# Side-chain swaps in a minibinder against an Actinophytocola protein

The target was a subtilisin inhibitor domain-containing protein from Actinophytocola.

Target sequence: MNLTRIGGALLAAALPFAVTGVASASTSTSLTLTLSSPDGVEEVVELECDPPGGSHPNAKSACVELHMAQGDFDKLADHQPSASCTMEYRPLTAEARGTWHGNPADWRHEFGNDCTLRAATGSVFRF

Starting binder sequence: DDYVDMSGLSDDNKDYVQAMREEQNGYLKGIAREYSAEERERIHRQFMQKLRELVERLRRSEQQ

A model of the two together, with the target as the first chain:
């Protein structure tokens, strides 16, 4: 009986673990989008996708553009027309926080002015 | 195969799905000088798979 501390006989590392791949069963998209300047928060909207919704005034276009970028805010520019912007410095910070297709989203980027913000983000931060 | 069965979707969601198809078509046209036809076809197939999955999600949400 007993003493066991070791017996362990044998333990192969047979793996007892089932694959724990977490496919997000939730496909919800709910994002809080914030524009701020050095003086403070300027605008905040809620964006929902699939279907489009929330307080965003251009929710359908914003959702389409996010789908084209596969939820990667840094790739929104790849789907925008080229633009020429001045080098005027009137900075804006764009933030997105929440859920994209059931996964956490947390993104923040400072832009030198409104023109560069619009060129980089299209309809997503047009509110 | 570019077929997407949109039966059962509301008109608003059909418009949403169609807007995505139109945007993707424009994207593929815009990269034609930088990507081979084979790579563009692969990108298109990946998009169509994701689009069909989206349609299924929209269908489920409308049944709730």
């Amino acid at each position: 009986m007993n003493l066991t501390r070791i017996g362990g006989a044998l333990l192969a590392a047979a793996l007892p673990f089932a694959v724990t791949g977490v496919a997000s069963a939730s496909t919800s998209t709910s994002l809080t989008l914030t524009l701020s300047s050095p003086d403070g928060v300027e605008e905040v909207v809620e964006l929902e996708c699939d279907p489009p919704g929330g307080s965003h005034p251009n929710a359908k276009s914003a959702c389409v553009e996010l789908h084209m970028a596969q939820g990667d805010f840094d790739k929104l520019a790849d789907h925008q027309p080229s633009a020429s912007c001045t080098m005027e410095y009137r900075p804006l910070t764009a933030e997105a926080r929440g859920t994209w297709h059931g996964n956490p989203a947390d993104w923040r980027h400072e832009f030198g002015n409104d023109c560069t913000l619009r060129a980089a983000t299209g309809s997503v931060f047009r509110f | 195969d570019d077929y997407v069965d949109m039966s059962g979707l509301s008109d608003d969601n059909k418009d949403y799905v169609q807007a995505m198809r139109e945007e993707q078509n424009g994207y593929l046209k815009g990269i034609a000088r930088e990507y081979s036809a084979e790579e563009r076809e692969r990108i298109h197939r990946q998009f169509m798979q994701k689009l069909r999955e989206l349609v299924e999600r929209l269908r489920r949400s409308e049944q709730q």

All structures and effects on binding were computed from predicted models of the interface, and none was measured.

## Trial 1: Glu23Asp and Tyr27His

Together, Glu23Asp and Tyr27His in the binder's first helix ranked far below the starting design and were dropped. Glu23 had rested against target Val64 and Met68, and Tyr27 against target His79. In the altered pose, Asp23 hydrogen-bonded to target His67 and His27 found no stable partner, suggesting that the new bond did not replace the lost packing.

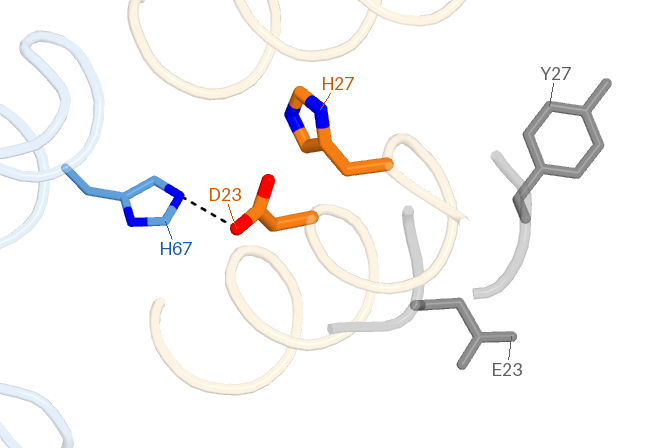
Glu23Asp and Tyr27His near target His67, with the old binder laid onto the new pose, old side chains gray, new ones orange and target residues blue. These views use one predicted model apiece and draw its polar contacts as dashes; a bond that most other predictions lack is treated as absent in the text.

## Trial 2: Asp15Glu, Tyr16Arg and Leu54Lys

These swaps were predicted to be very harmful, leaving no reliable pose. Binder Tyr16 had hydrogen-bonded to target Asp50 and His67 while lying against Asp50, Pro52, Lys60, Cys63 and Val64. Flexible, charged arginine probably fitted this partly nonpolar site poorly. The binder also lost Leu54, its second-helix contact with target Asp50, whereas Asp15 had only grazed target Lys60.

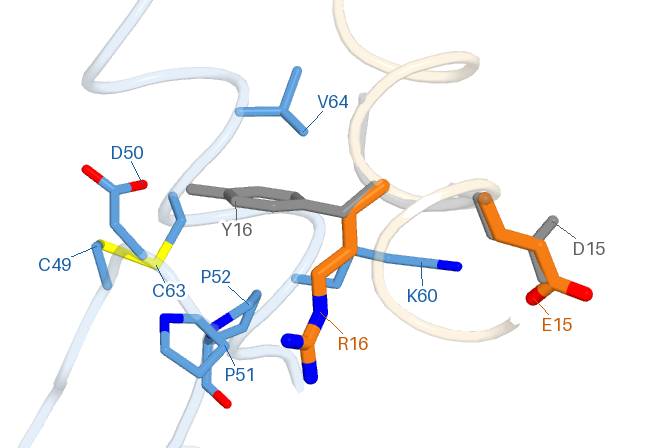
Tyr16Arg and Asp15Glu laid onto the earlier pose, near target Asp50, Pro52 and Lys60.

## Trial 3: Tyr16Ala, Glu23Pro and Leu54Ala

This combination ranked much lower and could not be placed with confidence. The alanines removed the binder's Tyr16 ring and most of Leu54, both neighbours of target Asp50. Proline, which lacks a backbone amide hydrogen, may also have distorted the first helix beside target Val64 and Met68.

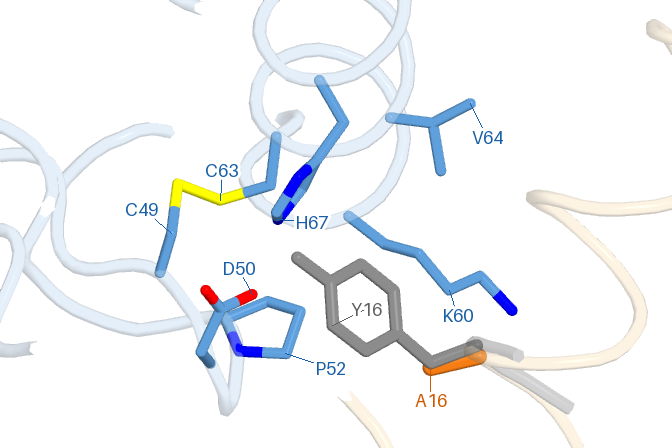
Tyr16Ala laid onto the earlier pose, near target Asp50, Val64 and His67.

## Trial 4: Asn13Tyr and Lys50Leu

The pair was predicted to do great harm, and the pose became uncertain. Binder Asn13 had only brushed target Pro51, and binder Lys50 target Gln70. Such marginal contacts did not explain so large a loss.

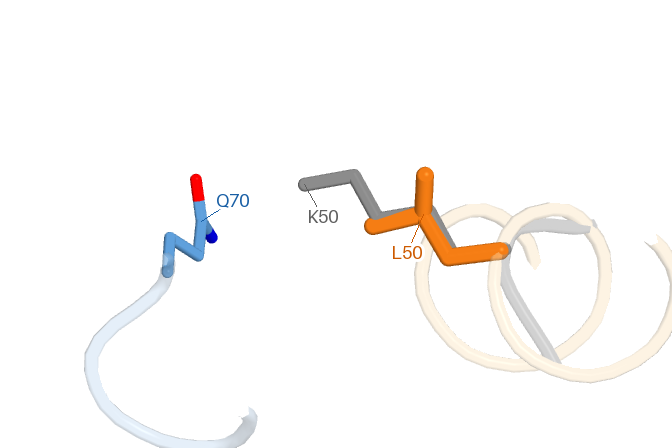
Lys50Leu laid onto the earlier pose, near target Gln70.

## Trial 5: Tyr16Ile, Leu54Gln and Leu58Tyr

The ranking fell sharply with these swaps, and no dependable pose emerged. Isoleucine kept binder position 16 hydrophobic but could not supply tyrosine's hydrogen bonds. Both binder leucines had lain against target Asp50, with Leu58 also reaching Pro51, so added polarity and bulk there may have contributed.

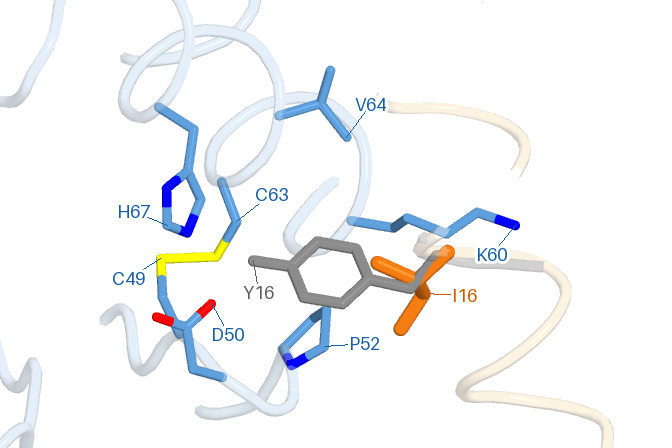
Tyr16Ile laid onto the earlier pose, near target Asp50, Cys63 and His67.

## Trial 6: Glu23Asp and Lys50Glu

This variant ranked lower, so the starting design remained the best design so far. Binder Asp23 kept the packing against target Val64 and Met68, but Glu50 lost lysine's faint contact with target Gln70, and binder Arg57 left target Thr27. The milder loss than in trial 1 suggested that Glu23Asp alone did not account for that result.

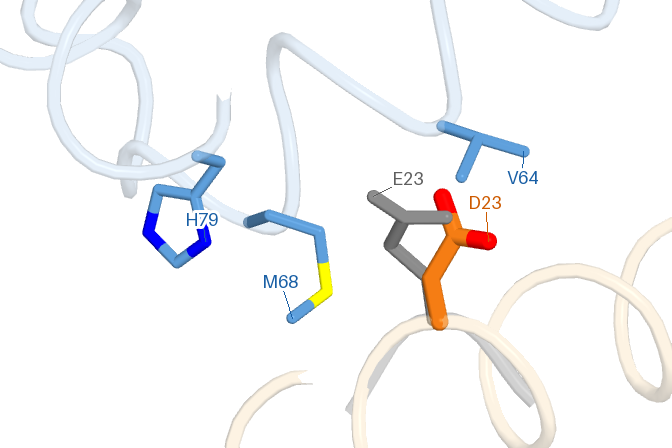
Glu23Asp near target Val64, Met68 and His79.

## Trial 7: Asn25Asp, Tyr35Leu and Arg57Ser

These swaps were predicted to be helpful and were carried forward. Binder positions 25, in the first helix, and 35, in a loop, had no lasting target contact before or after. Ser57, in the second helix, gave up arginine's salt bridge to target Asp50 and packing against Thr27, while binder Ile31 gained contact with target His79. The contacts did not clearly explain the gain.

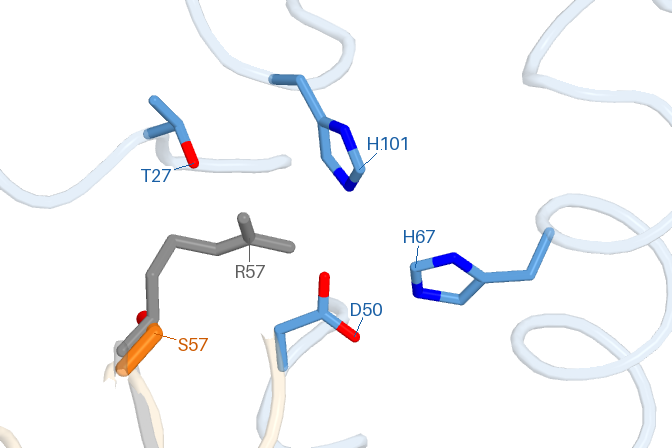
Arg57Ser near target Thr27, Asp50 and His101.

## Trial 8: Glu23Ala and Leu54Val

The two smaller side chains ranked higher, giving a new best design so far. Binder Ala23 still touched target Met68 but no longer Val64, and Val54 kept leucine's contact with target Asp50. Alanine favors helices and removed a charge beside a nonpolar patch, a plausible benefit, although neither swap was tested alone.

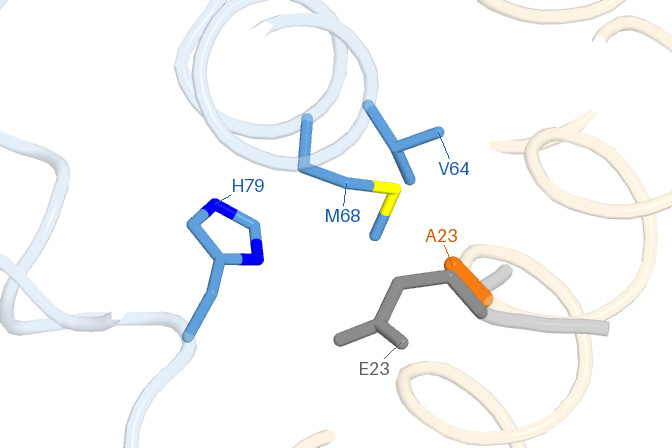
Glu23Ala near target Val64 and Met68.

## Trial 9: Asp15Gly, Ala19Pro and Met20Gln

A large predicted harm followed these first-helix swaps, with no credible pose. Binder Met20 had packed against target Val64 and His67, while Asp15 and Ala19 lay at the fringe near target Lys60. Glycine and proline probably weakened the helix carrying Tyr16, and glutamine made a nonpolar contact polar.

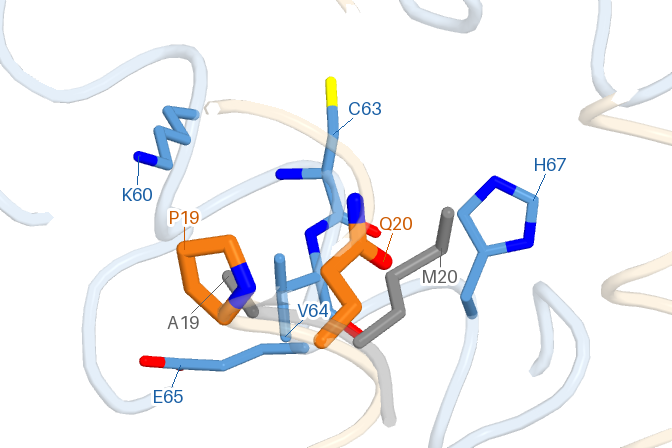
Met20Gln and Ala19Pro laid onto the earlier pose, near target Lys60, Val64 and His67.

## Trial 10: Ser57Ala and Leu58Gly

This pair ranked far below the best design so far. Binder Ala57, like serine, hardly reached target Asp50. Gly58 lost leucine's packing against target Asp50 and Pro51, and binder Val54 lost its own against Asp50. Removing the leucine, and perhaps loosening the helix, was the likelier cause.

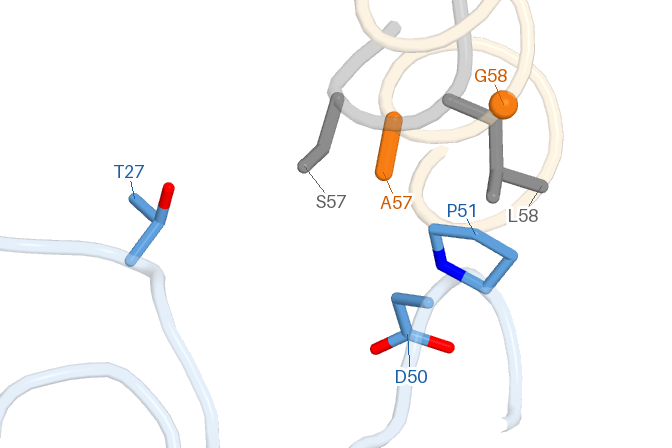
Leu58Gly and Ser57Ala near target Thr27, Asp50 and Pro51.

## Trial 11: Gln24Met and Ser57Tyr

Together these swaps were predicted to be strongly harmful. Binder Gln24, in the first helix, had packed against target Met68, but neither new residue held a target contact. The pose shifted, costing binder Tyr16 its hydrogen bond to target His67 and contact with Cys63, and separating binder Met20 from His67.

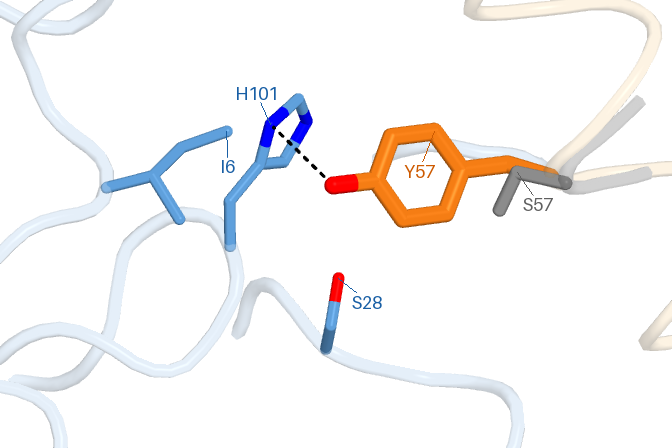
Ser57Tyr near target Ser28 and His101, with the old binder laid onto the new pose.

## Trial 12: Tyr16Met, Ala19Ile and Gln24Lys

This set ranked much lower and yielded no trustworthy pose. Methionine could not reproduce binder Tyr16's hydrogen bonds to target Asp50 and His67. Ile19 added bulk near target Lys60 and Val64, and Lys24 put a charge where glutamine had met target Met68; any of these could have mattered.

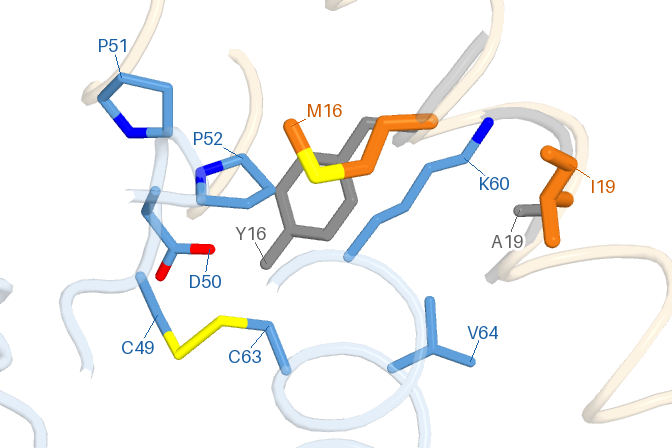
Tyr16Met and Ala19Ile laid onto the earlier pose, near target Asp50, Lys60 and Val64.

## Trial 13: Gln24Tyr, Val54Leu and Ser57Tyr

These larger side chains were predicted to be very harmful. Binder Tyr24 and Leu54 kept the contacts with target Met68 and Asp50, respectively, and Tyr57 lay against target Ser28 and Asp50. The pose nevertheless shifted, as in trial 11, hinting that tyrosine fitted position 57 poorly.

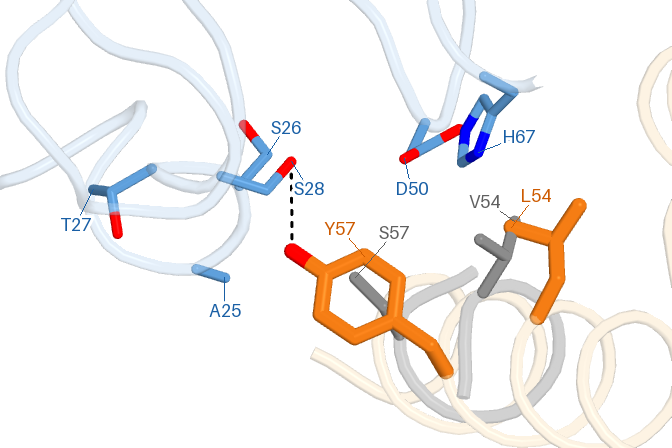
Ser57Tyr and Val54Leu near target Thr27, Ser28 and Asp50.

## Trial 14: Gln18Arg and Ala23Gln

The variant with these swaps ranked lower and was set aside. Binder position 18 stayed clear of the target, while Gln23 reached target Val64 as well as Met68. The added contact did not explain the loss, which was consistent with a preference for a small nonpolar residue at position 23.

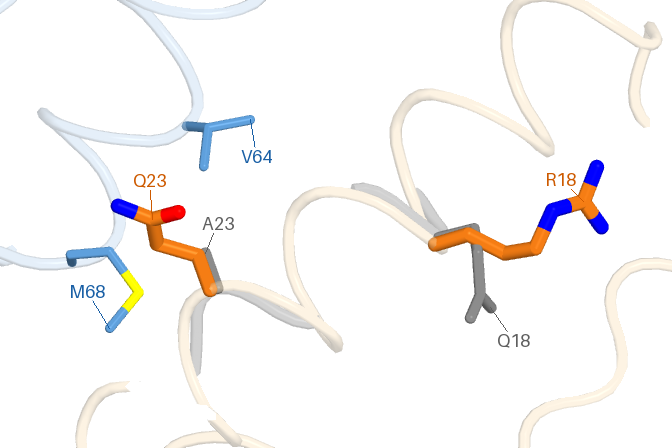
Ala23Gln and Gln18Arg, with target Val64 and Met68.

## Trial 15: Phe47Gln and Ser57Arg

This pair was predicted to be helpful and became the best design so far. The restored binder Arg57 formed a salt bridge with target Asp50, hydrogen-bonded to His101 and packed against both. Its long, positive side chain plausibly outweighed the loss of binder Val54's packing against Asp50 and Phe47's slight contact with target Met68. Phe47Gln, in the second helix, may also have contributed.

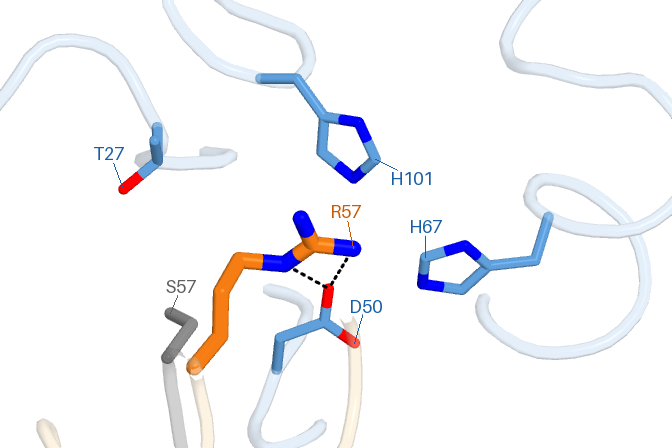
Ser57Arg near target Asp50, His67 and His101.

## Trial 16: Gln24Met and Lys50Gly

These swaps were predicted to be harmless, but brought no gain and were not kept. Binder Met24 packed against target Met68 as glutamine had, while Gly50 lost lysine's contact with target Gln70. That contact appeared dispensable, and the tolerance of Met24 pointed toward Tyr57 as the difficulty in trial 11.

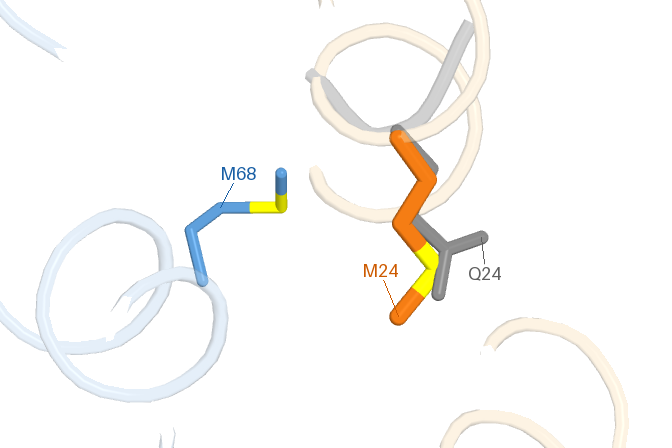
Gln24Met near target Met68.

## Trial 17: Ala19Phe, Val54Phe and Arg57His

The ranking dropped steeply with these swaps. Binder Phe19 packed against target Lys60, Ser61 and Val64, and Phe54 against His67. Binder His57 hydrogen-bonded to target Asp50 and His101 but formed no salt bridge. Despite new hydrogen bonds elsewhere, binder Tyr16 lost its bonds to target Asp50 and His67 and its contact with Cys63, perhaps crowded by the added rings.

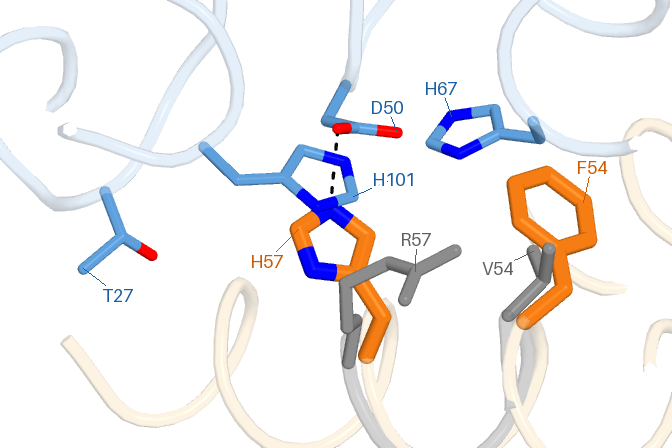
Arg57His and Val54Phe near target Asp50, His67 and His101, with the old binder laid onto the new pose.

## Trial 18: Tyr16Asp, Val54Gln and Arg57Ser

Severe harm was predicted for this set, which had no reliable pose. Binder Val54 had been only a marginal contact, and Ser57 had been tolerated earlier. Suspicion therefore fell on Asp16, which replaced the ring with a negative charge near the similarly charged target Asp50.

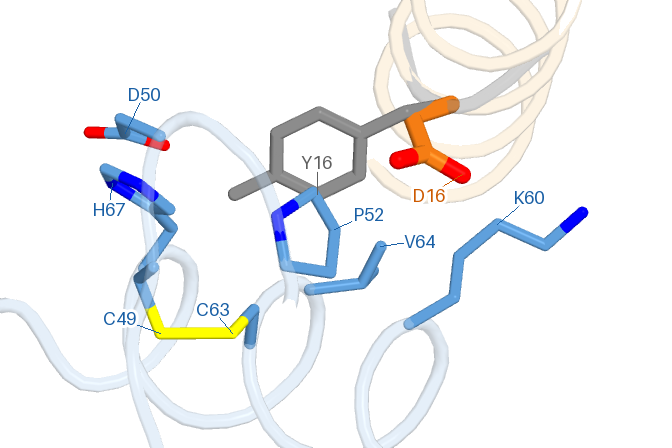
Tyr16Asp laid onto the earlier pose, near target Asp50, Lys60 and His67.

## Trial 19: Met20Pro and Arg57Tyr

This variant ranked far lower, and its placement was uncertain. Proline replaced binder Met20, which had packed against target His67, and probably disturbed the helix one turn from Tyr16. Binder Tyr57 could not keep arginine's salt bridge to target Asp50.

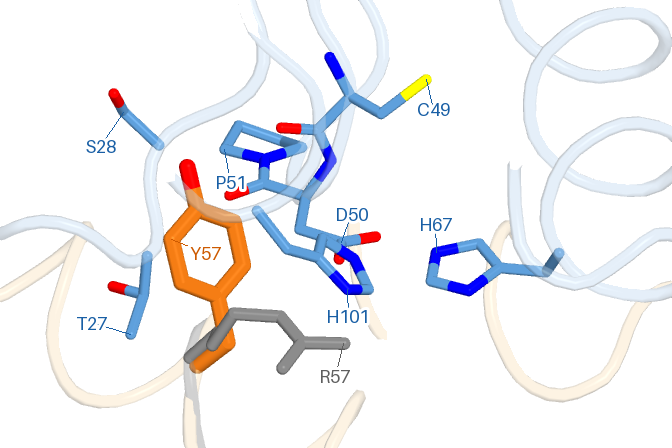
Arg57Tyr laid onto the earlier pose, near target Asp50, His67 and His101.

## The final design and the target's preferences

The best design overall came from trial 15. It ranked far above the start, had a confidently predicted interface, and carried Glu23Ala, Asn25Asp, Tyr35Leu, Phe47Gln and Leu54Val.

Final binder sequence: DDYVDMSGLSDDNKDYVQAMREAQDGYLKGIARELSAEERERIHRQQMQKLREVVERLRRSEQQ

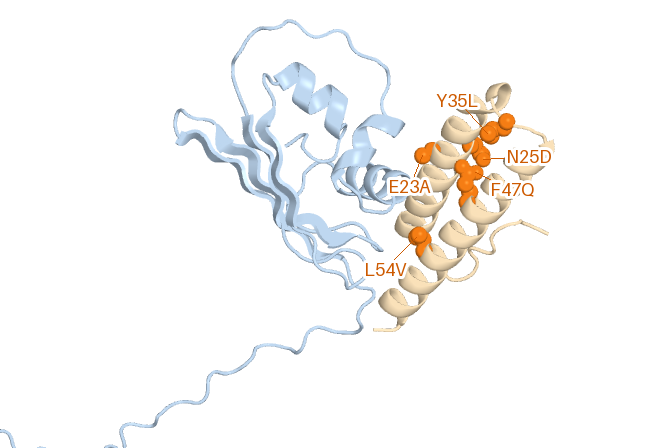
The final complex, with the target pale blue, the binder pale orange and side chains that differ from the start as orange spheres.

The predictions favored an interface centred on binder Tyr16, with its ring against target Pro52, Cys63 and Val64 and hydrogen bonds to Asp50 and His67. Every variant replacing it lost a reliable pose, although each carried other swaps. Around target Asp50, they favored binder Arg57 for its positive charge and reach to His101, though serine was tolerated, with nonpolar Leu58 against Pro51 and compact valine at position 54.

Along the binder's first helix, the predictions favored nonpolar Met20 against target His67, small Ala23 and either glutamine or methionine at position 24 against Met68, and aromatic Tyr27 against Met68 and His79. Binder Lys50's contact with target Gln70 appeared optional. Judging from combined swaps, the changes to avoid were loss of Tyr16 or Leu58, proline in the first helix, tyrosine at position 57, and added bulk at positions 19 and 54.